# Interface mutations in a nanobody designed against a Prevotella DUF4878 protein

The target is a DUF4878 domain-containing protein from an unclassified Prevotella.

Target sequence: MSIIGCQESEETKIKDCIMSFGKAFFNYNMKETLGLCTPESKKHIAYLSSIITEDDLSILKSNPEEAQIEIKNIQMSSGDTSCITTIEIDNWLSIYSIDNPGKFINRRTLTLKLVKRNGKWLVDFRKEDLPQNEKSNPD

Starting nanobody, numbered sequentially like the target: EVQLVESGGGLVQTGGSLRLSCTASGSISSFDPMGWYRQVPGTQYELVAGILDTGETFYEDSVKGRFTISRDNAKNTLYLQMNSLKPEDTGMYYCAGLHREVPSSSWGQGTQVTVSS

Computed backbone of the complex, before any changes:
Amino acid sequence: MSIIGCQESEETKIKDCIMSFGKAFFNYNMKETLGLCTPESKKHIAYLSSIITEDDLSILKSNPEEAQIEIKNIQMSSGDTSCITTIEIDNWLSIYSIDNPGKFINRRTLTLKLVKRNGKWLVDFRKEDLPQNEKSNPD
Amino acid sequence: EVQLVESGGGLVQTGGSLRLSCTASGSISSFDPMGWYRQVPGTQYELVAGILDTGETFYEDSVKGRFTISRDNAKNTLYLQMNSLKPEDTGMYYCAGLHREVPSSSWGQGTQVTVSS
């Protein structure tokens, strides 16, 4: 019984991290986002912060609904010190360039890596995880 | 509206040092994070160094160990100490900060750093 409780508590911590990060990141709460990622990730979050313009904020305000996040899958490493999550994001304003206005994406599936550092789960956000200009999707 | 103004750029030889300053028209503590960015003509700008209100700092890999970001709230100034300068460090350097109250960034006008071989 206690073993199940310990595993469920760990799963709860992971799910809370994913949801907190997703809610902050995809809704542009960059201060909170910085607190939910590894130190190595912070430069990428700071870069994203720097490209948010007043025009992007106006576009965000024109949409009354926030981005919504749903966890689709969590795959643990064999050592239980890292995991990969698949999440679905609805109603996301993707801001990818200072030179171009953000683009609403109705629905997107993404993967993120989490790692455990000093007993705390953190998102390992890499440069390739930054939003990209997605001009076409054949499917 | 808080304005950011950079100073301290100039022409230096390889191996030289410069100290950039960024002074805010309002309180510099109204930003978190703050950072220094640079752009070489014909390229995208890149983050050089950043600092959080907790004092935590982070750096682009190519400047780590050579550049130091710091903040002095009493003087209302963000600094970038640049040592061991290389020609590759040449570019326009900008100070920028994310507003705490409004989730957008303010940028300075930039200061030119030119490193001659």
């Amino acid at each position: 019984m206690s073993i199940i409780g310990c595993q469920e508590s760990e799963e709860t911590k992971i799910k809370d991290c994913i949801m907190s990060f997703g809610k902050a990141f995809f809704n542009y709460n960059m201060k909170e986002t910085l607190g939910l990622c590894t130190p190595e990730s912070k430069k990428h979050i700071a870069y994203l912060s720097s490209i948010i313009t007043e025009d992007d904020l106006s576009i965000l305000k024109s949409n009354p609904e926030e981005a919504q996040i749903e966890i689709k899958n969590i795959q643990m490493s064999s050592g239980d010190t890292s995991c990969i999550t698949t999440i679905e994001i609805d109603n996301w304003l993707s801001i990818y360039s200072i030179d171009n206005p953000g683009k609403f994406i109705n629905r997107r599936t993404l993967t993120l890596k989490l790692v455990k550092r000093n007993g705390k789960w953190l998102v390992d956000f890499r440069k390739e995880d930054l939003p990209q200009n997605e001009k076409s999707n054949p499917d | 509206e808080v304005q950011l103004v950079e100073s301290g750029g100039g022409l230096v030889q390889t191996g030289g040092s410069l100290r950039l300053s960024c002074t805010a028209s309002g309180s510099i503590s109204s930003f978190d994070p703050m950072g220094w960015y640079r752009q070489v003509p014909g390229t995208q700008y890149e983050l050089v160094a950043g600092i959080l209100d907790t004092g935590e700092t982070f750096y682009e890999d190519s400047v780590k160990g050579r550049f130091t970001i710091s903040r002095d709230n009493a003087k209302n100034t963000l600094y970038l100490q640049m040592n061991s300068l290389k020609p590759e460090d040449t570019g326009m350097y900008y100070c920028a900060g994310l507003h705490r109250e409004v989730p957008s960034s303010s940028w300075g006008q930039g200061t030119q750093v030119t490193v001659s071989s």

All structures and outcomes here come from computation, and no affinity has been measured.

## CDR3 and the neighbouring loops

The first variant changes binder His99 to Tyr and Ser105 to Ala, both in CDR3. His99 has no stable partner, while Ser105 rests on target Ser50. If these mutations were made, binding would probably be severely compromised. No reliable pose emerges, so neither mutation can be singled out, and the starting design remains the reference.

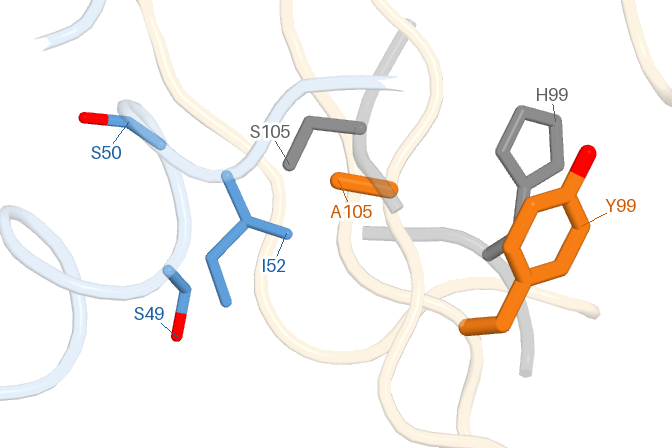
Ser105 to Ala and His99 to Tyr near target Ser49, Ser50 and Ile52, with old side chains gray, new ones orange and target residues blue. Only one of the repeated predictions is pictured each time, with dashes for its possible hydrogen bonds; only those that persist from model to model count as bonds in the text.

The next variant changes Leu98 to Tyr and Ser104 to Phe. In this part of CDR3, Leu98 contacts target Ser49, and Ser104 contacts target Glu54 and Leu57. With both installed, the nanobody is predicted to be a far superior binder, and it becomes the reference. Tyr98 hydrogen-bonds to the backbone of target Tyr28 and packs against target Met30, Ser49 and Ile52, whereas Phe104 finds no lasting partner. The longer reach of the tyrosine is the likelier explanation, although it is not tested alone.

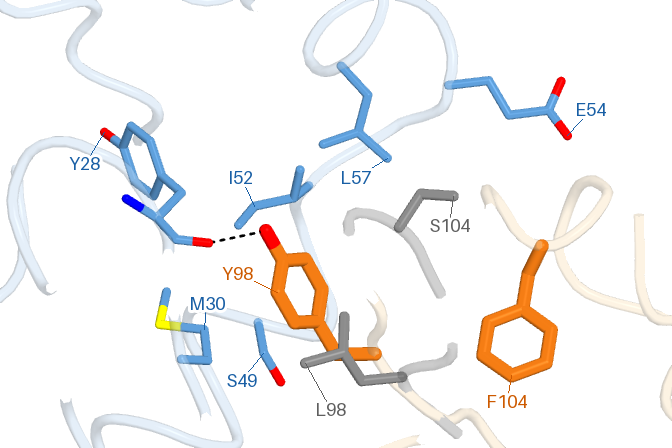
Leu98 to Tyr and Ser104 to Phe beside target Tyr28, Met30, Ser49, Ile52, Glu54 and Leu57.

Pro33 to Gln in CDR1 is combined with Glu56 to Asp in CDR2 and Phe104 to Leu. Pro33 lies against target Leu34, Ala46 and Ser49, Glu56 forms a salt bridge with target Lys42, and Phe104 is unengaged. This set is flagged as probably much looser than the reference. The pose shifts: Gln33 keeps only target Ala46, adding a backbone hydrogen bond, the shorter Asp56 hardly reaches the lysine, and Leu104 meets target Ser50 and Thr53. Binder Tyr98 loses its hydrogen bond and binder Arg100 approaches the like-charged target Lys31, so the cost may be spread widely.

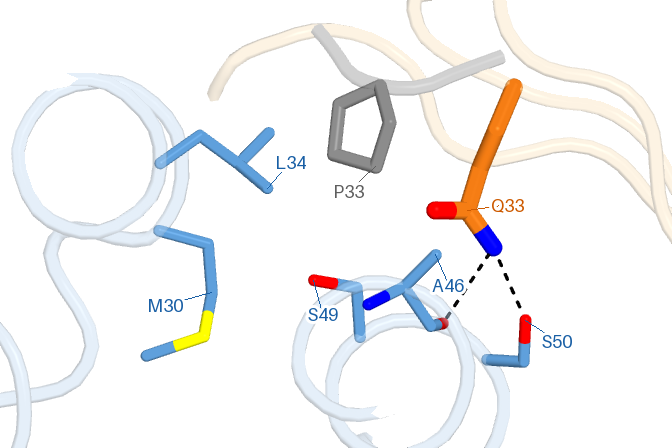
Pro33 to Gln among target Met30, Leu34, Ala46, Ser49 and Ser50.

Another variant changes Pro103 to Gly and Phe104 to Tyr. Pro103 touches target Glu54, while Phe104 still lacks a regular contact. The predicted binding call is a gain, and both mutations enter the reference. In a shifted pose, Gly103 only grazes the target, but Tyr104 settles against target Ile52, Thr53 and Glu54, and binder Ser105 hydrogen-bonds to the backbone of target Ser49. Exchanging rigid proline for flexible glycine may let the loop lie closer to this surface.

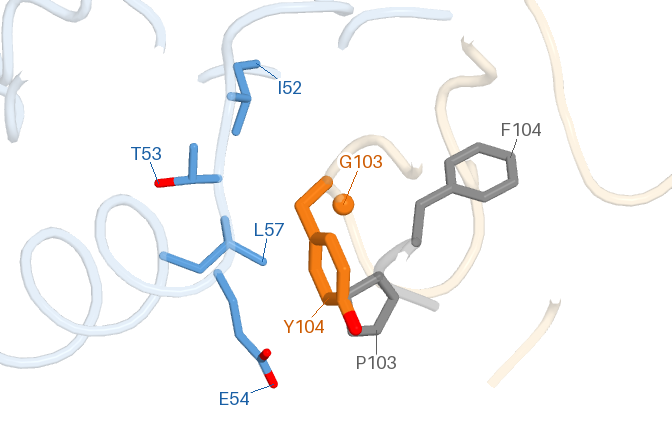
Phe104 to Tyr and Pro103 to Gly near target Ile52, Thr53, Glu54 and Leu57, with the old binder laid onto the new pose.

## The surface around target Ala46 and Ser50

Binder Pro33 to Tyr is paired with Asp53 to Glu in CDR2. Pro33 now sits on target Ala46, and Asp53 only brushes target Lys31. Predicted binding is sharply down against the reference. The new residues keep the same partners, but framework Tyr37 loses its hydrogen bond to the backbone of target Ala46, and binder Glu56 and Phe58 no longer pack on target Lys42. The larger side chains may displace their neighbours.

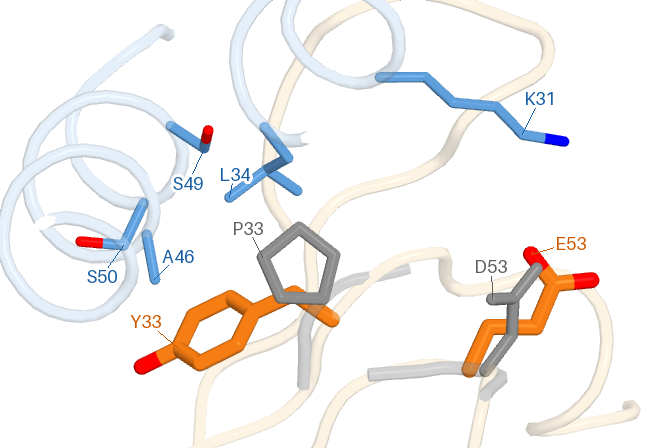
Pro33 to Tyr and Asp53 to Glu near target Lys31, Leu34, Ala46, Ser49 and Ser50.

The following variant changes Pro33 to Trp, Gly103 to Tyr and Ser105 to Tyr. Pro33 contacts target Ala46 and Gly103 skims target Ile52 and Leu57. Ser105 packs on target Ser50, hydrogen-bonds to the backbone of target Ser49 and pairs backbone to backbone with target Ile52. Were these mutations made, binding would probably be greatly weakened. Trp33 spreads over target Met30, Leu34, Ala46 and Ser49, Tyr103 reaches target Asn27, Tyr28, Leu57 and Leu60, and Tyr105 bonds to the backbone of target Ala46. However, the original hydrogen bonds at 105 disappear, as does one from framework Trp107 to the backbone of target Ser50. Added bulk seems a poor trade for that close fit.

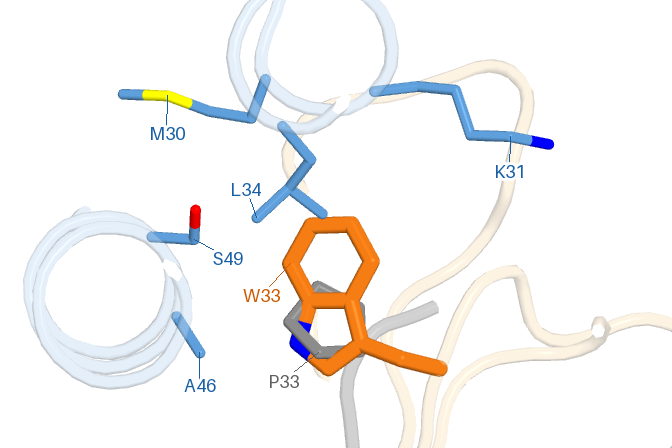
Pro33 to Trp among target Met30, Lys31, Leu34, Ala46 and Ser49.

Leu52 to Met in CDR2 accompanies Ser105 to Gln. Binder Leu52 lightly touches target Leu34 and Lys42, and Ser105 holds the target segment from Ser49 to Ile52. With these installed, the nanobody is expected to be a far inferior binder. It has no dependable pose. Glutamine may be too long for the site at 105, but the methionine could also contribute.

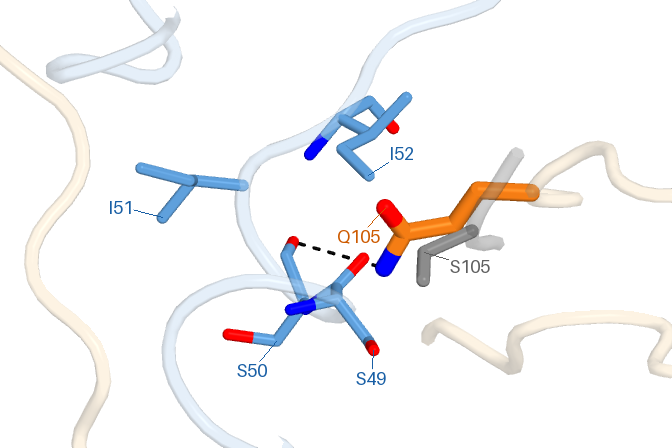
Ser105 to Gln beside target Ser49, Ser50, Ile51 and Ile52.

Phe58 to Met in CDR2 is tested with Tyr104 to Asn and Ser105 to Ile. Phe58 covers target Lys42, Lys43 and Ala46, Tyr104 covers target Ile52, Thr53 and Glu54, and Ser105 bonds to the adjacent target backbone. The combination is flagged as probably far looser than the reference. The model cannot place the binder with confidence, plausibly because both the CDR2 and CDR3 contacts are disturbed at once.

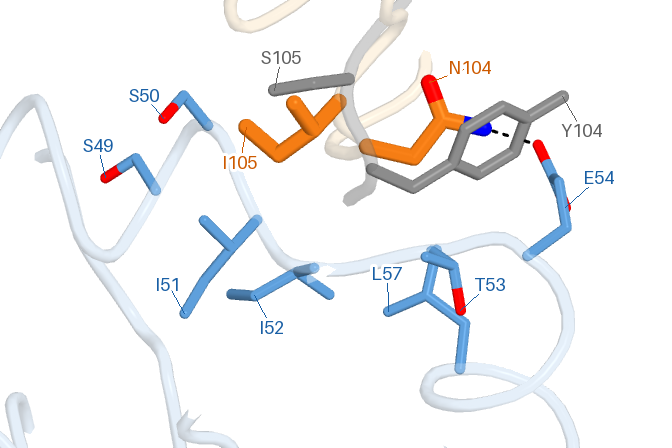
Ser105 to Ile and Tyr104 to Asn along target Ser49 to Glu54 and Leu57.

The next pair is Arg100 to Ile and Tyr104 to Ser. Arg100 has no consistent partner, and Tyr104 lies on target Ile52, Thr53 and Glu54. The computed binding call is essentially no change, and the reference is kept. Ile100 is also unengaged, while Ser104 retains the tyrosine's partners and adds target Leu57. Contact at 104 may therefore depend more on loop placement than on an aromatic ring.

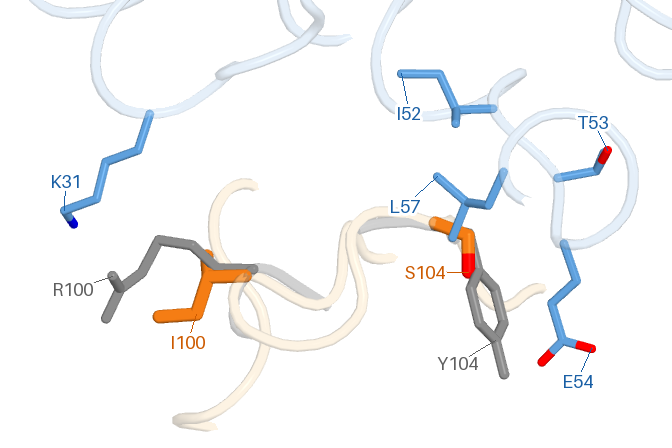
Tyr104 to Ser and Arg100 to Ile with target Lys31, Ile52, Thr53, Glu54 and Leu57.

## The CDR2 side and position 98

Binder Leu52 to Pro is combined with Val102 to Ile in CDR3. Leu52 makes glancing contact with target Leu34 and Lys42, as Val102 does with target Leu57. Modelled binding is far below the reference. Ile102 behaves like the valine, but Pro52 leaves the target and binder Glu56 loses its packing and salt bridge with target Lys42. Proline restricts the backbone and lacks an amide hydrogen, so it may distort CDR2.

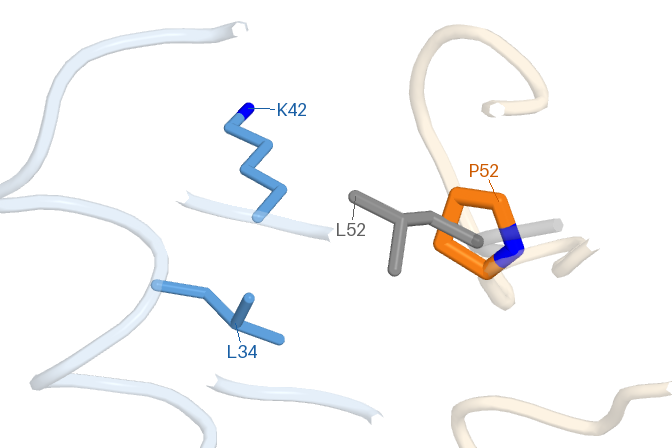
Leu52 to Pro near target Leu34 and Lys42.

Another variant changes Phe58 to Tyr and Arg100 to Ile. The Phe58 ring packs against target Lys42, Lys43 and Ala46, whereas Arg100 makes no steady contact. If both were introduced, binding would probably suffer heavily. Tyr58 retains only target Lys43, and Ile100 contacts nothing consistently. Since Ile100 was tolerated alongside Ser104, the added hydroxyl at 58 is the likelier cause, perhaps by moving the ring off target Ala46.

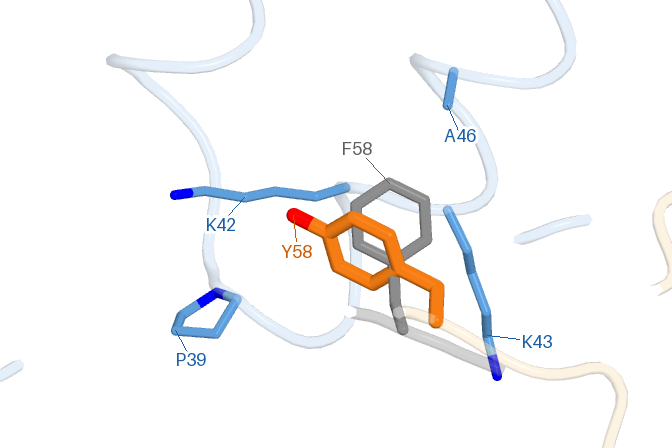
Phe58 to Tyr beside target Pro39, Lys42, Lys43 and Ala46.

Tyr98 to Gln comes with Val102 to Phe. Binder Tyr98 rests on target Met30 and Ser49, and Val102 just reaches target Leu57. With this pair installed, the nanobody is predicted to be an inferior binder. Gln98 keeps the serine but loses the methionine, and Phe102 remains marginal. A polar amide probably replaces the ring poorly against a hydrophobic side chain.

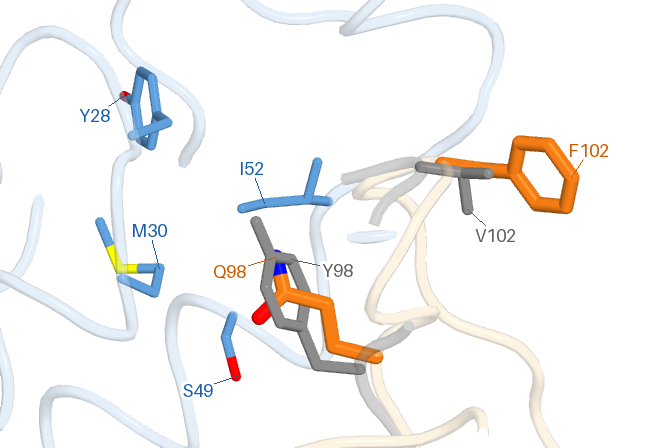
Tyr98 to Gln and Val102 to Phe near target Tyr28, Met30, Ser49 and Ile52.

The following variant changes Glu56 to Arg, Tyr98 to Asp and Gly103 to Lys. Glu56 pairs with target Lys42, Tyr98 packs on target Met30 and Ser49, and Gly103 passes near target Ile52 and Leu57. These mutations are flagged as probably loosening binding greatly. No credible pose is found. Arginine would face a like charge, and the other new charges would sit near hydrophobic residues, so any of them could be responsible.

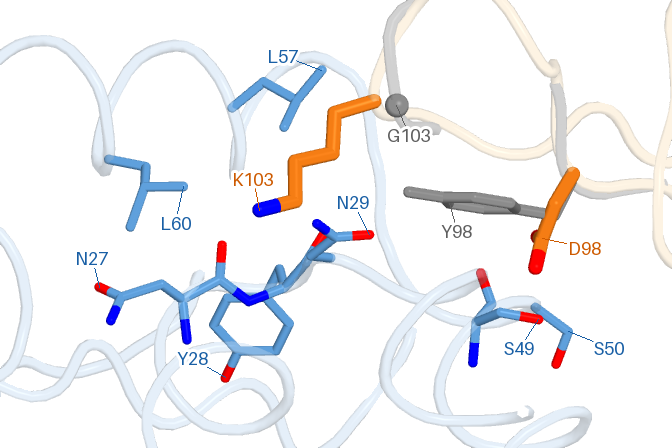
Tyr98 to Asp and Gly103 to Lys near target Asn27, Tyr28, Asn29, Ser49, Ser50, Leu57 and Leu60, with the variant laid onto the earlier design's pose.

## CDR1 and the contacts along the target helices

Asp32 to Leu and Pro33 to Ile in CDR1 are joined by Tyr104 to Phe. Asp32 scarcely touches target Lys31, Pro33 contacts target Ala46, and Tyr104 contacts target Ile52, Thr53 and Glu54. The predicted call is a gain in binding, and this variant becomes the reference. Leu32 packs on target Met30, Lys31 and Leu34, Ile33 spans target Leu34 and Ala46, and Phe104 adds target Leu57. Better hydrophobic coverage by CDR1 is a plausible reason, though no mutation is isolated.

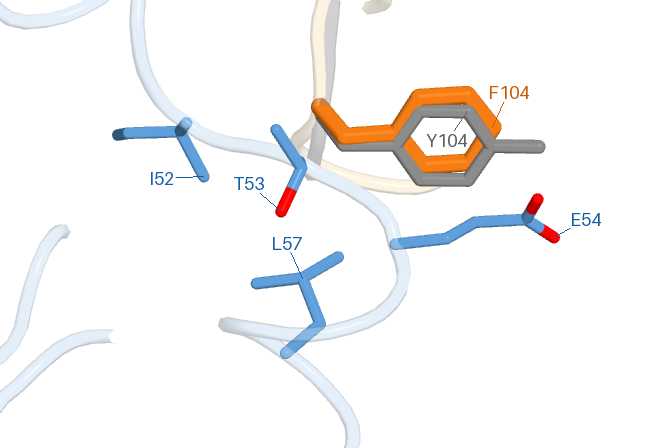
Tyr104 to Phe against target Ile52, Thr53, Glu54 and Leu57.

Glu56 to Leu is paired with Ser105 to Asn. Glu56 forms the salt bridge to target Lys42, and Ser105 makes hydrogen bonds to target Ser49 and Ile52. Predicted binding is about flat, so the reference stands. Leu56 still packs on the lysine, and Asn105 keeps only its packing on target Ser50. Framework Tyr45 gains a hydrogen bond to that serine's backbone as Trp107 loses one. The salt bridge appears dispensable here, perhaps because leucine suits the lysine's aliphatic stem.

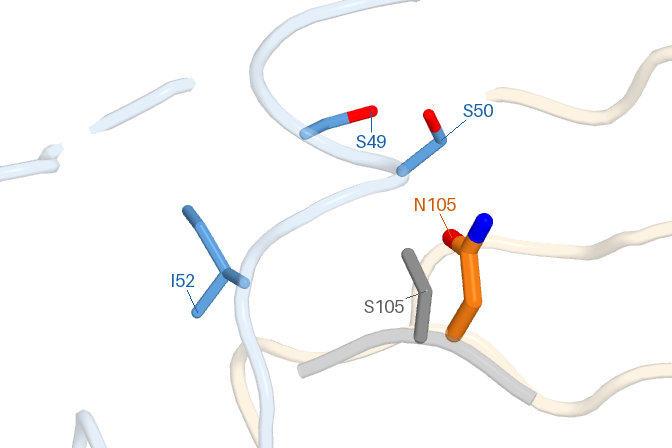
Ser105 to Asn beside target Ser49, Ser50 and Ile52.

The next set is Phe58 to Tyr, Tyr98 to Phe and Ser105 to Ala. Phe58 lies on target Lys42, Lys43 and Ala46, Tyr98 on target Met30 and Ser49, and Ser105 along target Ser49, Ser50 and Ile52. If these changes were made, binding would probably be compromised. Phe98 keeps its partners and adds target Ile52, while Ala105 loses the bond to target Ser49 but preserves the backbone pairing. Tyr58 again misses target Ala46, making it a reasonable suspect.

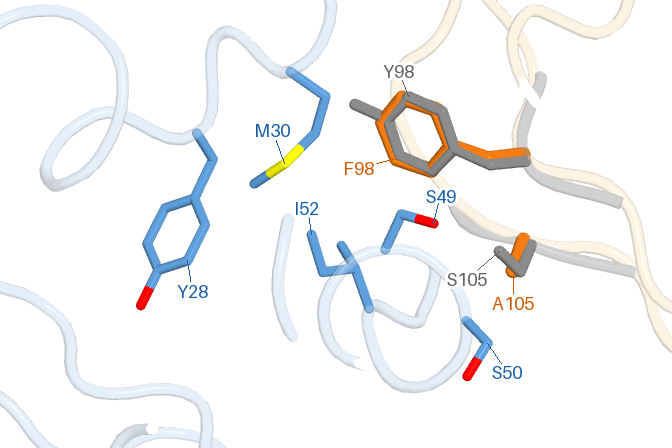
Tyr98 to Phe and Ser105 to Ala near target Tyr28, Met30, Ser49, Ser50 and Ile52.

Phe104 to Ser is combined with Ser105 to Ala. Phe104 covers target Ile52, Thr53, Glu54 and Leu57, and Ser105 bonds to the backbone of target Ser49 and Ile52. With both installed, the nanobody is expected to be a roughly equivalent binder, and neither is carried forward. Ser104 loses only target Glu54, and Ala105 still packs on target Ser50 and pairs with the backbone of target Ile52. Neither ring nor hydroxyl seems essential, which suggests that Tyr99 was the greater problem in the first variant, albeit in a different background.

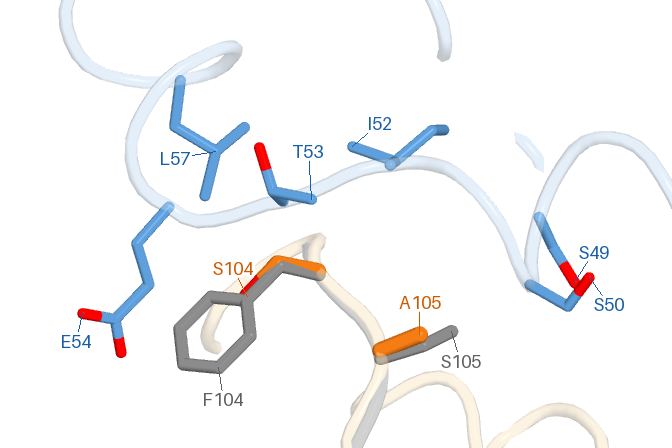
Phe104 to Ser and Ser105 to Ala along target Ser49, Ser50, Ile52, Thr53, Glu54 and Leu57.

Ile33 to Leu is tested with Glu56 to Asp and Phe58 to Trp. Ile33 bridges target Leu34 and Ala46, Glu56 engages target Lys42, and Phe58 packs on target Lys42, Lys43 and Ala46. The set is flagged as probably looser than the reference. Leu33 loses target Leu34, and although Asp56 keeps the salt bridge, neither it nor Trp58 packs on target Lys42. Framework Asp61 also loses its salt bridge with target Lys43. Even conservative changes in shape seem to unsettle this region.

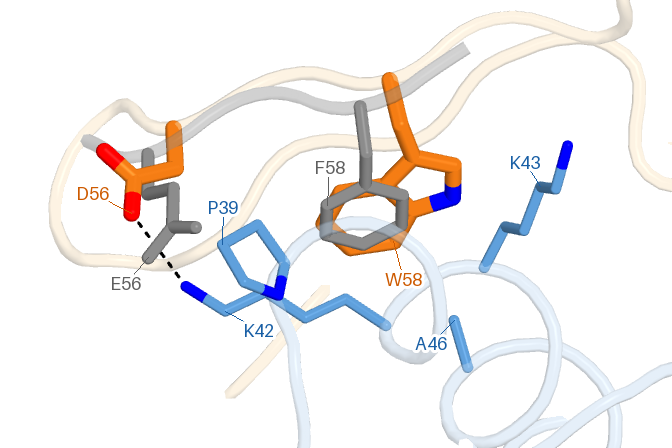
Phe58 to Trp and Glu56 to Asp near target Pro39, Lys42, Lys43 and Ala46.

## What the predictions favor

The best design carries Asp32 to Leu, Pro33 to Ile, Leu98 to Tyr, Pro103 to Gly and Ser104 to Phe. It has a confidently modelled interface and is predicted to bind far better than the starting nanobody.

Final sequence: EVQLVESGGGLVQTGGSLRLSCTASGSISSFLIMGWYRQVPGTQYELVAGILDTGETFYEDSVKGRFTISRDNAKNTLYLQMNSLKPEDTGMYYCAGYHREVGFSSWGQGTQVTVSS

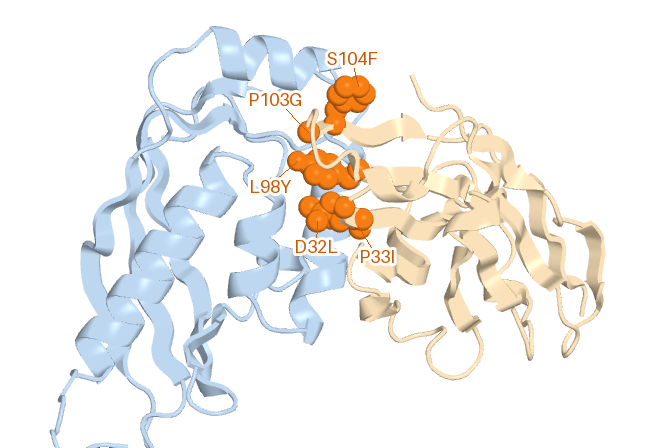
The final complex, with the target pale blue, the binder pale orange and side chains that differ from the start as orange spheres.

The predictions favor hydrophobic cover for target Met30 and Leu34, supplied by binder Leu32, Ile33 and an aromatic ring at 98. They favor Phe at binder position 58, against target Lys42, Lys43 and Ala46, with Leu52 retained and either Glu or Leu at 56. The binder framework also carries the interface: Tyr37 and Trp107 hydrogen-bond to the backbone of target Ala46 and Ser50, and Asp61 pairs with target Lys43.

In CDR3, the favored arrangement is Gly103 followed by a loop that lies along target Ser49 to Leu57. Position 104 accepts Phe, Tyr or Ser, while 105 suits a small residue such as Ser, Ala or Asn. The predictions argue against Gln or large aromatics at 33, Pro at 52, replacing Phe58, Gln or Asp at 98, and bulky residues at 105. Each of these was tested alongside other mutations, so the individual preferences remain inferences.